Designing a minibinder for the ribonuclease P protein

The surface our binder covers is a stretch of helices, loops and strand, rich in arginine and lysine and dotted with hydrophobic side chains. It belongs to the ribonuclease P protein component of an unclassified Desulfuromonas. Every structure and outcome here is a computational prediction, with no experimental measurement behind it.

Target sequence: MSLFRSYRFPPVNRLRHRWEFMLVRENGIVFRTKYFIVYQASNDKKLKRLGITASRKIGNAVLRNHIKRLIRQFFRLNFDKLPASVDISIICKRGAASLTYAQVSSELSFLVKGNENK

Starting binder, 76 residues: MSKEEEELYDLGLEVLKELGLLDEEGKVTYKSPEEFDRIEEEFIKRMRERAPVEISEEDLVDLFENIVEDAFFDDE

Co-folded model of the target and the binder:
Amino acid sequence: MSLFRSYRFPPVNRLRHRWEFMLVRENGIVFRTKYFIVYQASNDKKLKRLGITASRKIGNAVLRNHIKRLIRQFFRLNFDKLPASVDISIICKRGAASLTYAQVSSELSFLVKGNENK
Amino acid sequence: MSKEEEELYDLGLEVLKELGLLDEEGKVTYKSPEEFDRIEEEFIKRMRERAPVEISEEDLVDLFENIVEDAFFDDE
């Protein structure tokens, strides 16, 4: 049957340095949901980049890695619907580590609604 | 499986401290983009030498990024 193939979120599409996270947080528009704080800023790189912050308050390393993988999966599956030149920084709030993919997708769907068909 | 993931994360912390990306308190030290990329490459190499299981490069890149991201804001 189908072999699940994990399509990794490539490094070019990741915020990699602390100052990149801080610039998005400082210059970006903020969106708050029940489980996430999401900063979104335009960039000049023609790239769609993601950074995820999951503090120790939300769970142990396994749980933090799990929620980060779900968020990256949302980005990968919806990549074409995101704005063409955007940096996104997502801060996980308490309770985020127990979410399913369906819940993550629902919480983050606003990122792709405003740009769909436009 | 989760126990193995915790062990790999802890080994990753140890390796990044050895490479100087994390200080003794686990905070990220400043590195130029070129140095950061070189440290990631060396991290992958050392993890493959020391990890008790076979790990793809892609999974090691994810692990590297997860540890670094956690360390940027671990006091939040």
């Amino acid at each position: 049957m189908s072999l699940f193939r994990s399509y990794r979120f490539p490094p070019v599409n990741r915020l990699r340095h602390r100052w990149e996270f801080m610039l998005v947080r400082e210059n970006g528009i903020v969106f708050r949901t029940k489980y996430f704080i999401v900063y979104q800023a335009s960039n000049d790189k023609k790239l769609k980049r993601l950074g995820i912050t999951a503090s120790r308050k939300i769970g142990n390393a396994v749980l933090r890695n799990h929620i980060k993988r779900l968020i990256r999966q949302f980005f990968r599956l919806n990549f074409d619907k995101l704005p063409a030149s955007v940096d996104i920084s997502i801060i996980c709030k308490r309770g985020a580590a127990s979410l399913t993919y369906a819940q993550v997708s629902s919480e983050l769907s606003f990122l792709v609604k405003g740009n769909e068909n436009k | 499986m989760s126990k193995e993931e915790e062990e790999l994360y802890d080994l990753g912390l140890e390796v990044l401290k050895e490479l100087g990306l994390l200080d003794e308190e686990g905070k990220v030290t400043y590195k130029s983009p070129e140095e950061f990329d070189r440290i990631e490459e060396e991290f992958i190499k050392r993890m493959r030498e020391r990890a008790p299981v076979e790990i793809s490069e892609e999974d090691l890149v994810d692990l590297f990024e997860n540890i670094v991201e956690d360390a940027f804001f671990d006091d939040e």

The binder is acidic, with three helices and a short tail. Each mutant is compared with the parent sequence, meaning the best design so far. Edited residues are always the binder's, and the partners they touch are the target's.

1. Q: Would the binder be predicted to bind better or worse after E65Y? A: Far better. In helix 3, Glu65 packs against Arg14 and forms a salt bridge with Arg16. Tyr65 rests on both arginines, reaches Pro11 and hydrogen bonds to Arg16. A broad ring probably suits proline and the flat faces of arginines more than a simple charge does. This mutant becomes the parent sequence.

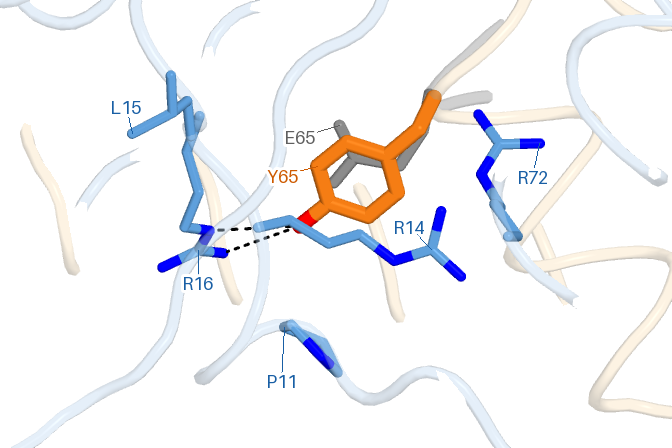
E65Y beside target Pro11, Arg14 and Arg16, with the old side chain gray, the new one orange and target residues blue, as in all close-ups. Throughout, dashed lines are the polar contacts of just the one model drawn; only those that persist from model to model count as bonds in the text.

2. Q: Relative to the parent sequence, is the S2P, E69L mutant a tighter or a looser binder in the model? A: Much looser, with no reliable pose. Ser2 in helix 1 ordinarily touches Val62, while Glu69 in helix 3 lies against Phe21 and Ile52 and pairs with Lys68 and Arg72. Losing two salt bridges is a plausible cause, but the proline may contribute.

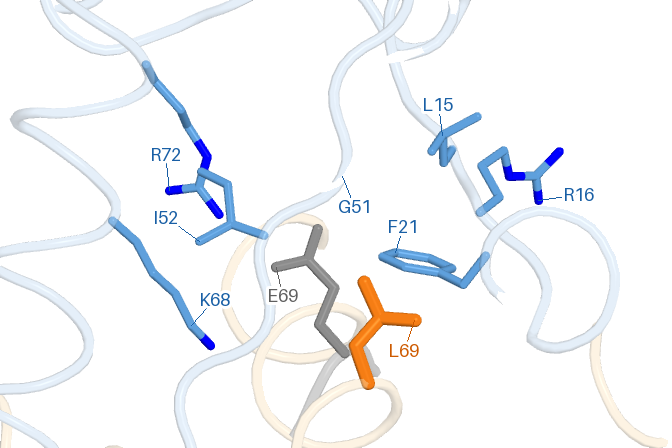
E69L among target Phe21, Ile52, Lys68 and Arg72.

3. Q: Does F73E improve predicted binding? A: No, it declines. Just past helix 3, Phe73 nestles among Arg18, Phe21, Met22, Arg25 and Thr53. Glu73 gains a salt bridge to Arg25 and a hydrogen bond to Thr53 but leaves the first three behind. Polar bonds apparently cannot repay the lost hydrophobic packing.

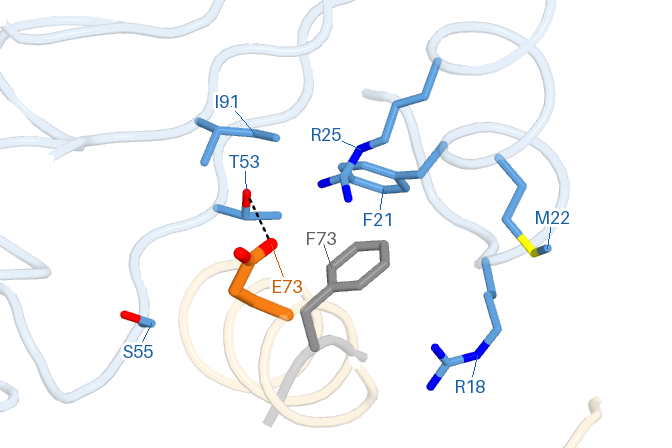
F73E with target Arg18, Phe21, Met22, Arg25 and Thr53.

4. Q: Should we expect better or worse binding after E58Q, N66Y and D75A? A: Far worse, and the pose becomes uncertain. In the parent's helix 3, Glu58 touches Tyr7 and Arg8 and pairs with Arg76, while Asn66 hydrogen bonds to Asn65, Lys68 and Arg72. Asp75 in the tail has no lasting partner. Tyrosine may be too bulky for the asparagine's place, though the edits are not tested separately.

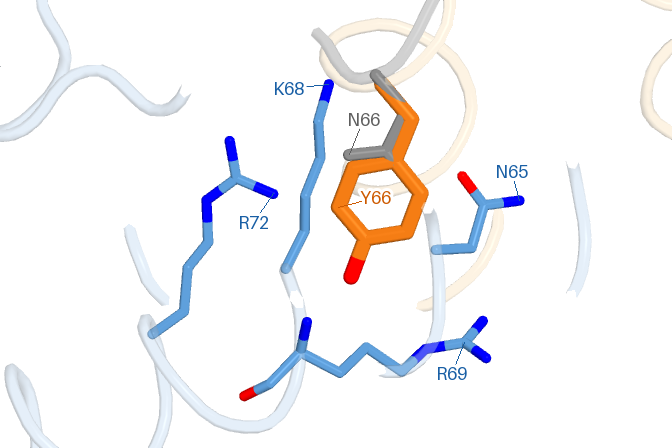
N66Y near target Asn65, Lys68 and Arg72.

5. Q: Is the F36Y, Y65E mutant predicted to be tighter or looser? A: Much looser. In helix 2, Tyr36 keeps the phenylalanine's contacts with Arg16 and His17 and adds a hydrogen bond to the Arg16 backbone. Glu65 regains its salt bridge but gives up Pro11. Since this reverses the first mutant's gain, position 65 is the likelier cause.

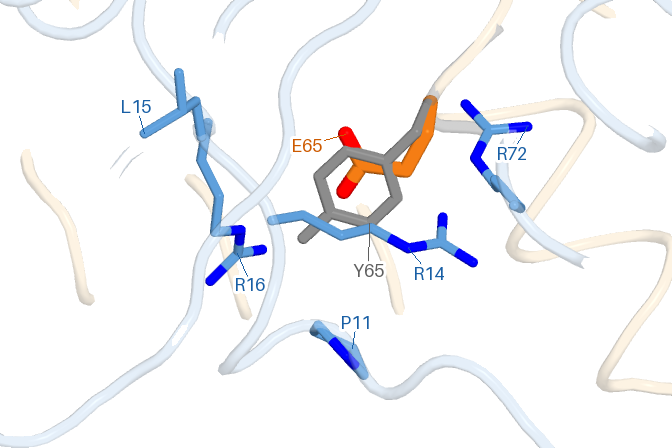
Y65E beside target Pro11, Arg14 and Arg16.

6. Q: Compared with the parent sequence, has E76L improved modelled binding? A: No, it is on a par. In this pair of models, the binder's last residue makes no sustained contact as either glutamate or leucine, which may be why its chemistry matters little.

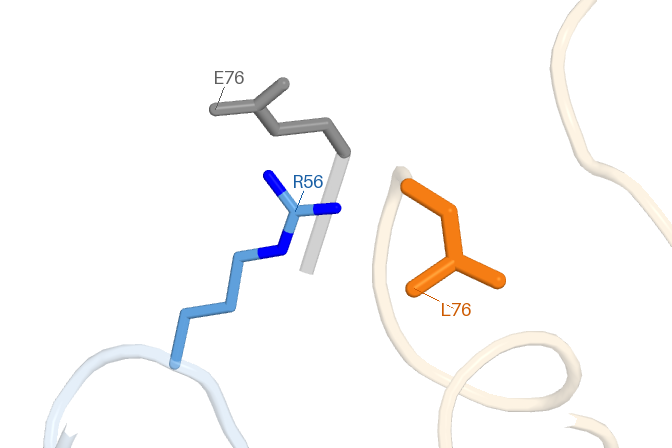
E76L near target Arg56, with the old binder laid onto the new pose.

7. Q: Would binding be predicted to get better or worse after E6Q, F36Q and D74P? A: Better. Gln36 replaces packing on Arg16 and His17 with hydrogen bonds to His17 and the Arg16 backbone. Gln6 in helix 1 only grazes Val62, where glutamate packed, and Pro74 in the tail gives up a salt bridge to Arg56. The new hydrogen bonds are a tempting explanation, but the credit belongs to the set. All three edits enter the parent sequence.

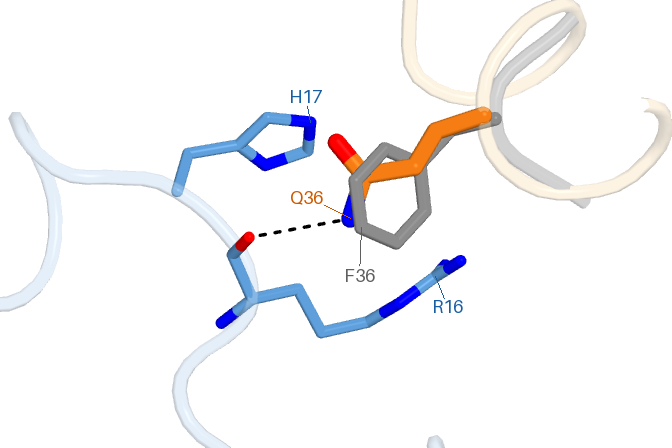
F36Q with target Arg16 and His17.

8. Q: Is the P33F, E40R mutant computed to be tighter or looser? A: Tighter. In helix 2, Pro33 touches only His17, whereas Phe33 spreads across Arg16, His17 and Glu20, and its backbone hydrogen bonds to Arg16. Arg40 replaces a salt bridge to Arg16 with a nearby like charge, and binder Tyr65 loses its hydrogen bond to that residue. The added packing perhaps outweighs these costs, although neither edit is isolated. Both are carried forward.

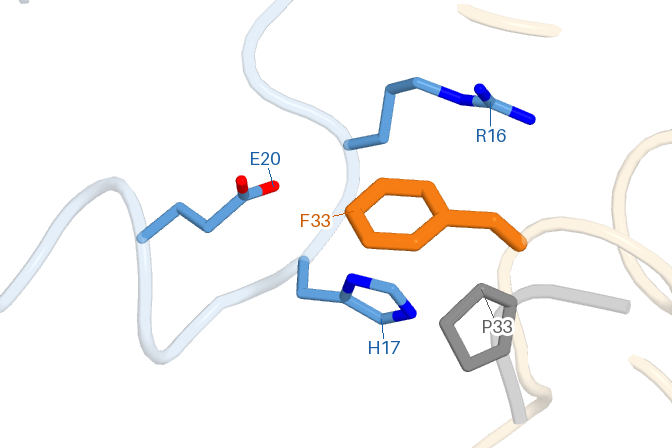
P33F against target Arg16, His17 and Glu20.

9. Q: Do E69R, F73I and E76R together improve predicted binding? A: No, it falls sharply, and no convincing pose emerges. The parent's Glu69 pairs with Lys68 and Arg72, and its Glu76 now pairs with Arg25, so both arginines would face positive charges. Isoleucine also removes the ring at 73 from Phe21 and Met22. Repulsion and poorer packing could each contribute.

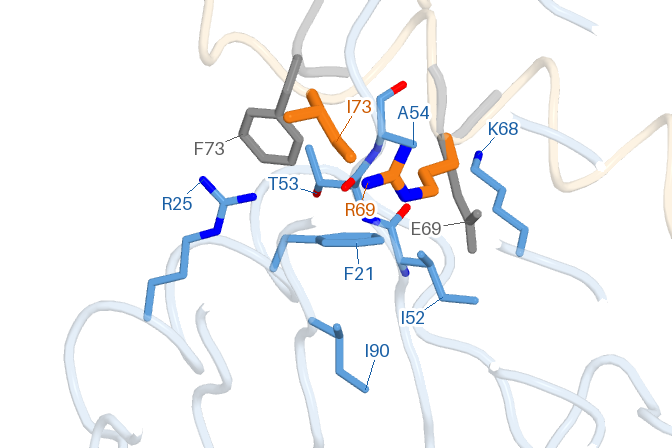
E69R and F73I near target Phe21, Arg25 and Lys68, with the mutant laid onto the earlier design's pose.

10. Q: Better or worse predicted binding after S2D, P74Y and E76D? A: Neither, it should be similar. Asp2 loosens the contact with Val62, Tyr74 leans on Arg56, which proline only brushes, and Asp76 lacks the glutamate's salt bridge to Arg25. These changes at the chain ends may be minor or may cancel. The parent sequence stays.

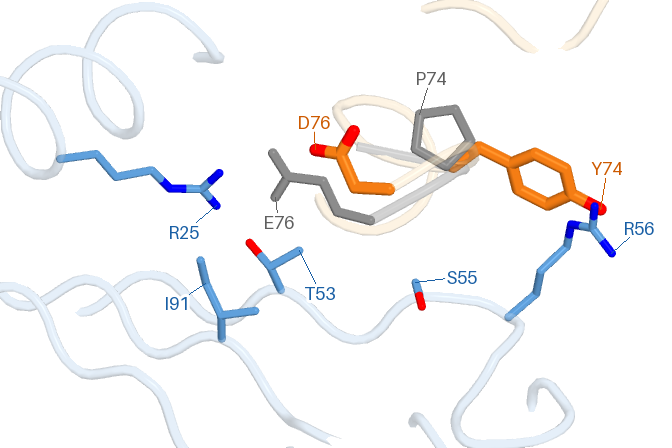
E76D and P74Y near target Arg25, Ser55 and Arg56.

11. Q: Is the D37Q, E58H, E76A mutant modelled as tighter or looser? A: Neither; it roughly matches the parent sequence. Three salt bridges vanish: Asp37 in helix 2 to Arg16, Glu58 to Arg8, and Glu76 to Arg25. His58 still packs on Tyr7 and Arg8 and adds a hydrogen bond to the Ser6 backbone. These particular charge pairs seem dispensable.

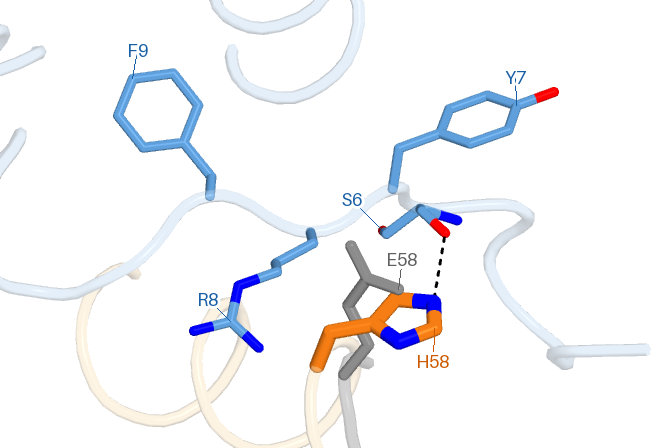
E58H with target Ser6, Tyr7 and Arg8.

12. Q: Has F72Y improved computed binding? A: No, it is about level. At the end of helix 3, either ring lies against His17, Arg18 and Phe21. Tyrosine gains a hydrogen bond to the Arg16 backbone, while the binder's backbone bond to Arg18 drops out. The shared aromatic packing is probably what counts.

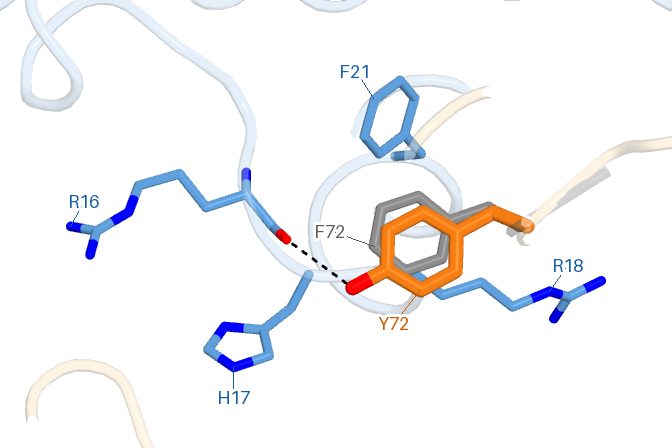
F72Y among target Arg16, His17, Arg18 and Phe21.

13. Q: Do we expect better or worse binding after D62L, L63A and Y65I? A: Far worse. All three sit in helix 3. Leu62 forfeits the aspartate's salt bridge to Arg14, Ala63 loses a glancing touch on Asn65, and Ile65 keeps Arg14 but trades Pro11 for Phe9. Weakening the hold around Arg14 from two positions may be costly, but we cannot divide the blame.

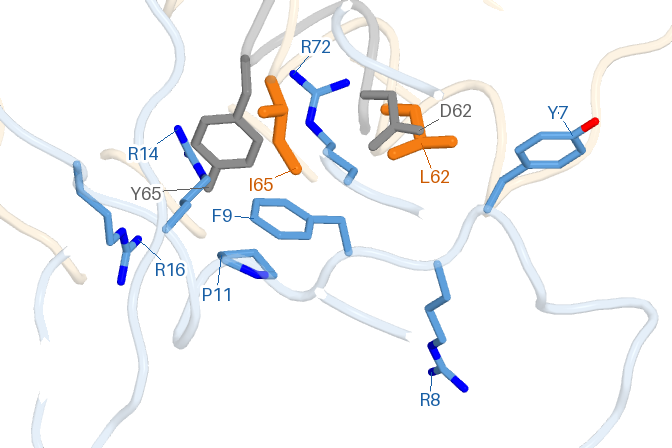
Y65I and D62L near target Phe9, Pro11 and Arg14.

14. Q: Is the Y65L mutant predicted to be tighter or looser? A: Looser. Leu65 touches Pro11 and Arg14 just as tyrosine does, so its partners alone do not explain the drop. Binder Glu57 and Glu58 also lose contact with target Tyr7. A flat ring may seat helix 3 better than a branched side chain can.

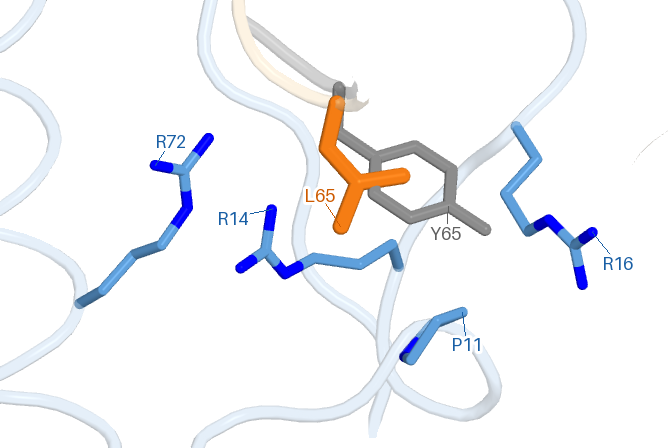
Y65L beside target Pro11 and Arg14.

15. Q: Do Y30V and E57D improve predicted binding? A: No, it is comparable. In the loop before helix 2, Val30 hardly reaches His17, on which tyrosine packs. In helix 3, the shorter Asp57 loses both packing and a hydrogen bond with Tyr7. These contacts appear to be secondary.

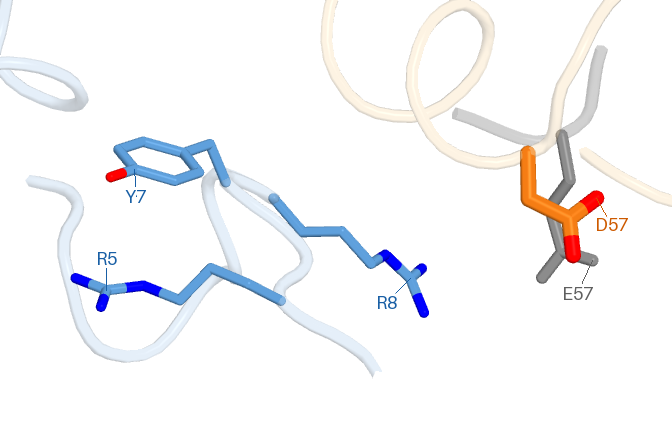
E57D near target Tyr7 and Arg8.

16. Q: Would modelled binding be better or worse after Q36E? A: Far worse, with no dependable pose. Gln36 hydrogen bonds to His17 and the Arg16 backbone. Glutamate has nearly the same shape but cannot donate a hydrogen bond. Since earlier parents manage with phenylalanine here, the trouble may be a negative charge tucked against a backbone carbonyl.

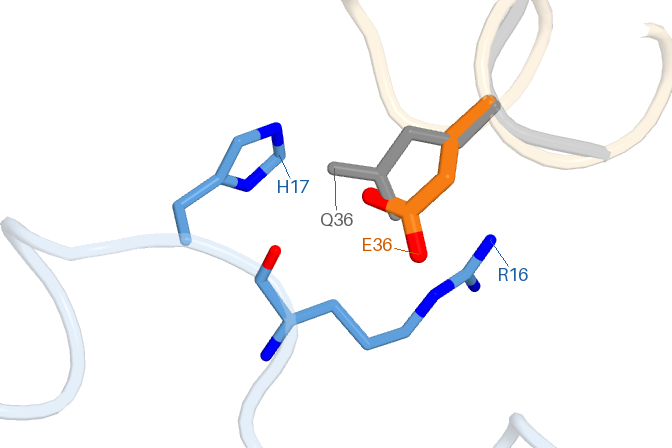
Q36E by target Arg16 and His17, with the mutant laid onto the earlier design's pose.

17. Q: Is the F73Y mutant computed to be tighter or looser? A: Much looser. Of the phenylalanine's partners, tyrosine keeps only Phe21, and neighbouring binder Phe72 loses its backbone hydrogen bond to Arg18. The pocket seemingly has no room for a hydroxyl, which fits its poor reception of polar glutamate.

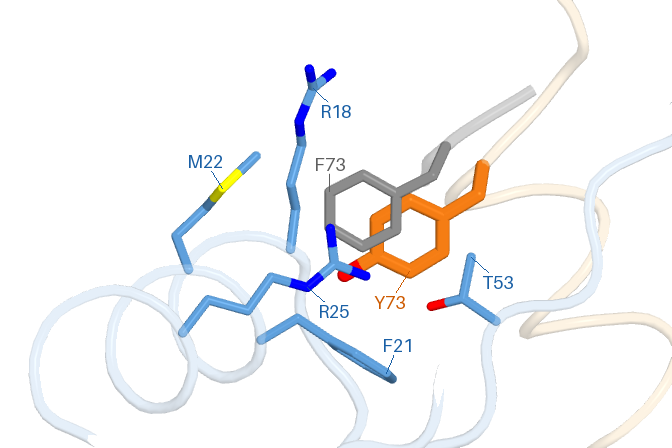
F73Y with target Arg18, Phe21, Met22, Arg25 and Thr53.

18. Q: Compared with the parent sequence, do R40F, D62E and Y65Q improve predicted binding? A: No, it drops steeply, and the binder finds no trustworthy pose. Phe40 removes the like charge near Arg16, Glu62 lengthens the acid that pairs with Arg14, and Gln65 takes the ring away from Pro11 and Arg14. Earlier mutants make the lost tyrosine a suspect, without clearing the other edits.

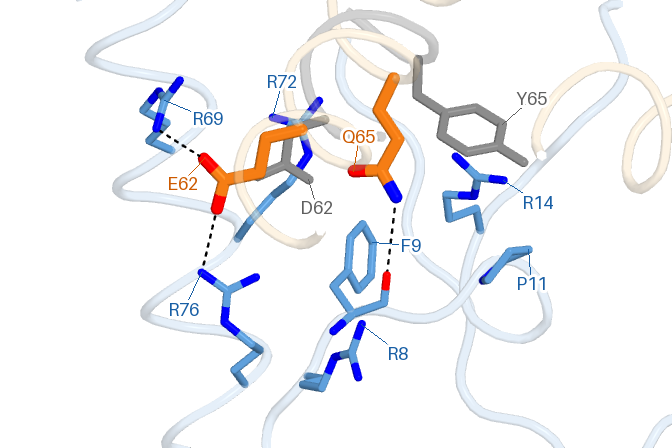
Y65Q and D62E near target Arg8, Pro11 and Arg14.

The best design overall is mutant 8, carrying E6Q, P33F, F36Q, E40R, E65Y and D74P. It is predicted to bind far better than the starting binder, with a confidently modelled interface.

Final sequence: MSKEEQELYDLGLEVLKELGLLDEEGKVTYKSFEEQDRIREEFIKRMRERAPVEISEEDLVDLFYNIVEDAFFPDE

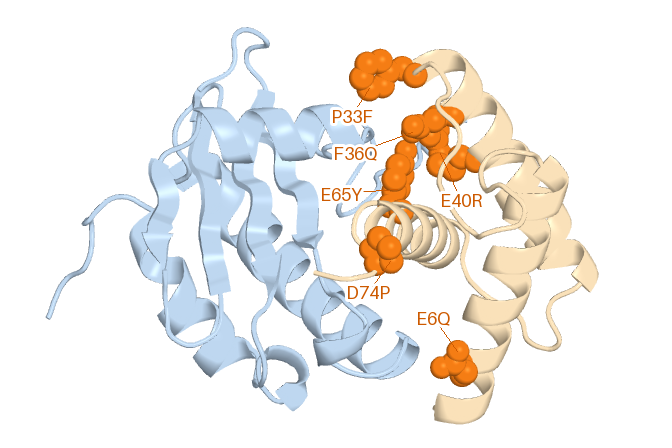
The whole final complex, with the target pale blue, the binder pale orange and side chains that differ from the start as orange spheres.

So what does this target want? The predictions favor well-placed aromatic rings on the binder: tyrosine at 65 against target Pro11 and Arg14, phenylalanine at 73 in the pocket around target Phe21 and Met22, and either ring at 72. At target Arg16 and His17, they favor binder Phe33 and a neutral Gln36, though both arrive alongside other edits. They also support keeping binder Asp62, Asn66 and Glu69, which engage target Arg14, Lys68 and Arg72, on the weaker evidence of combined edits. Binder positions 2, 30, 37, 57, 58, 74 and 76 appear more forgiving.

The predictions argue against a polar group at 73, trading away the ring at 65, and adding acids merely because the target is basic. Glutamate at binder position 36, 65 or 73 fares worse than the neutral side chain in the best design.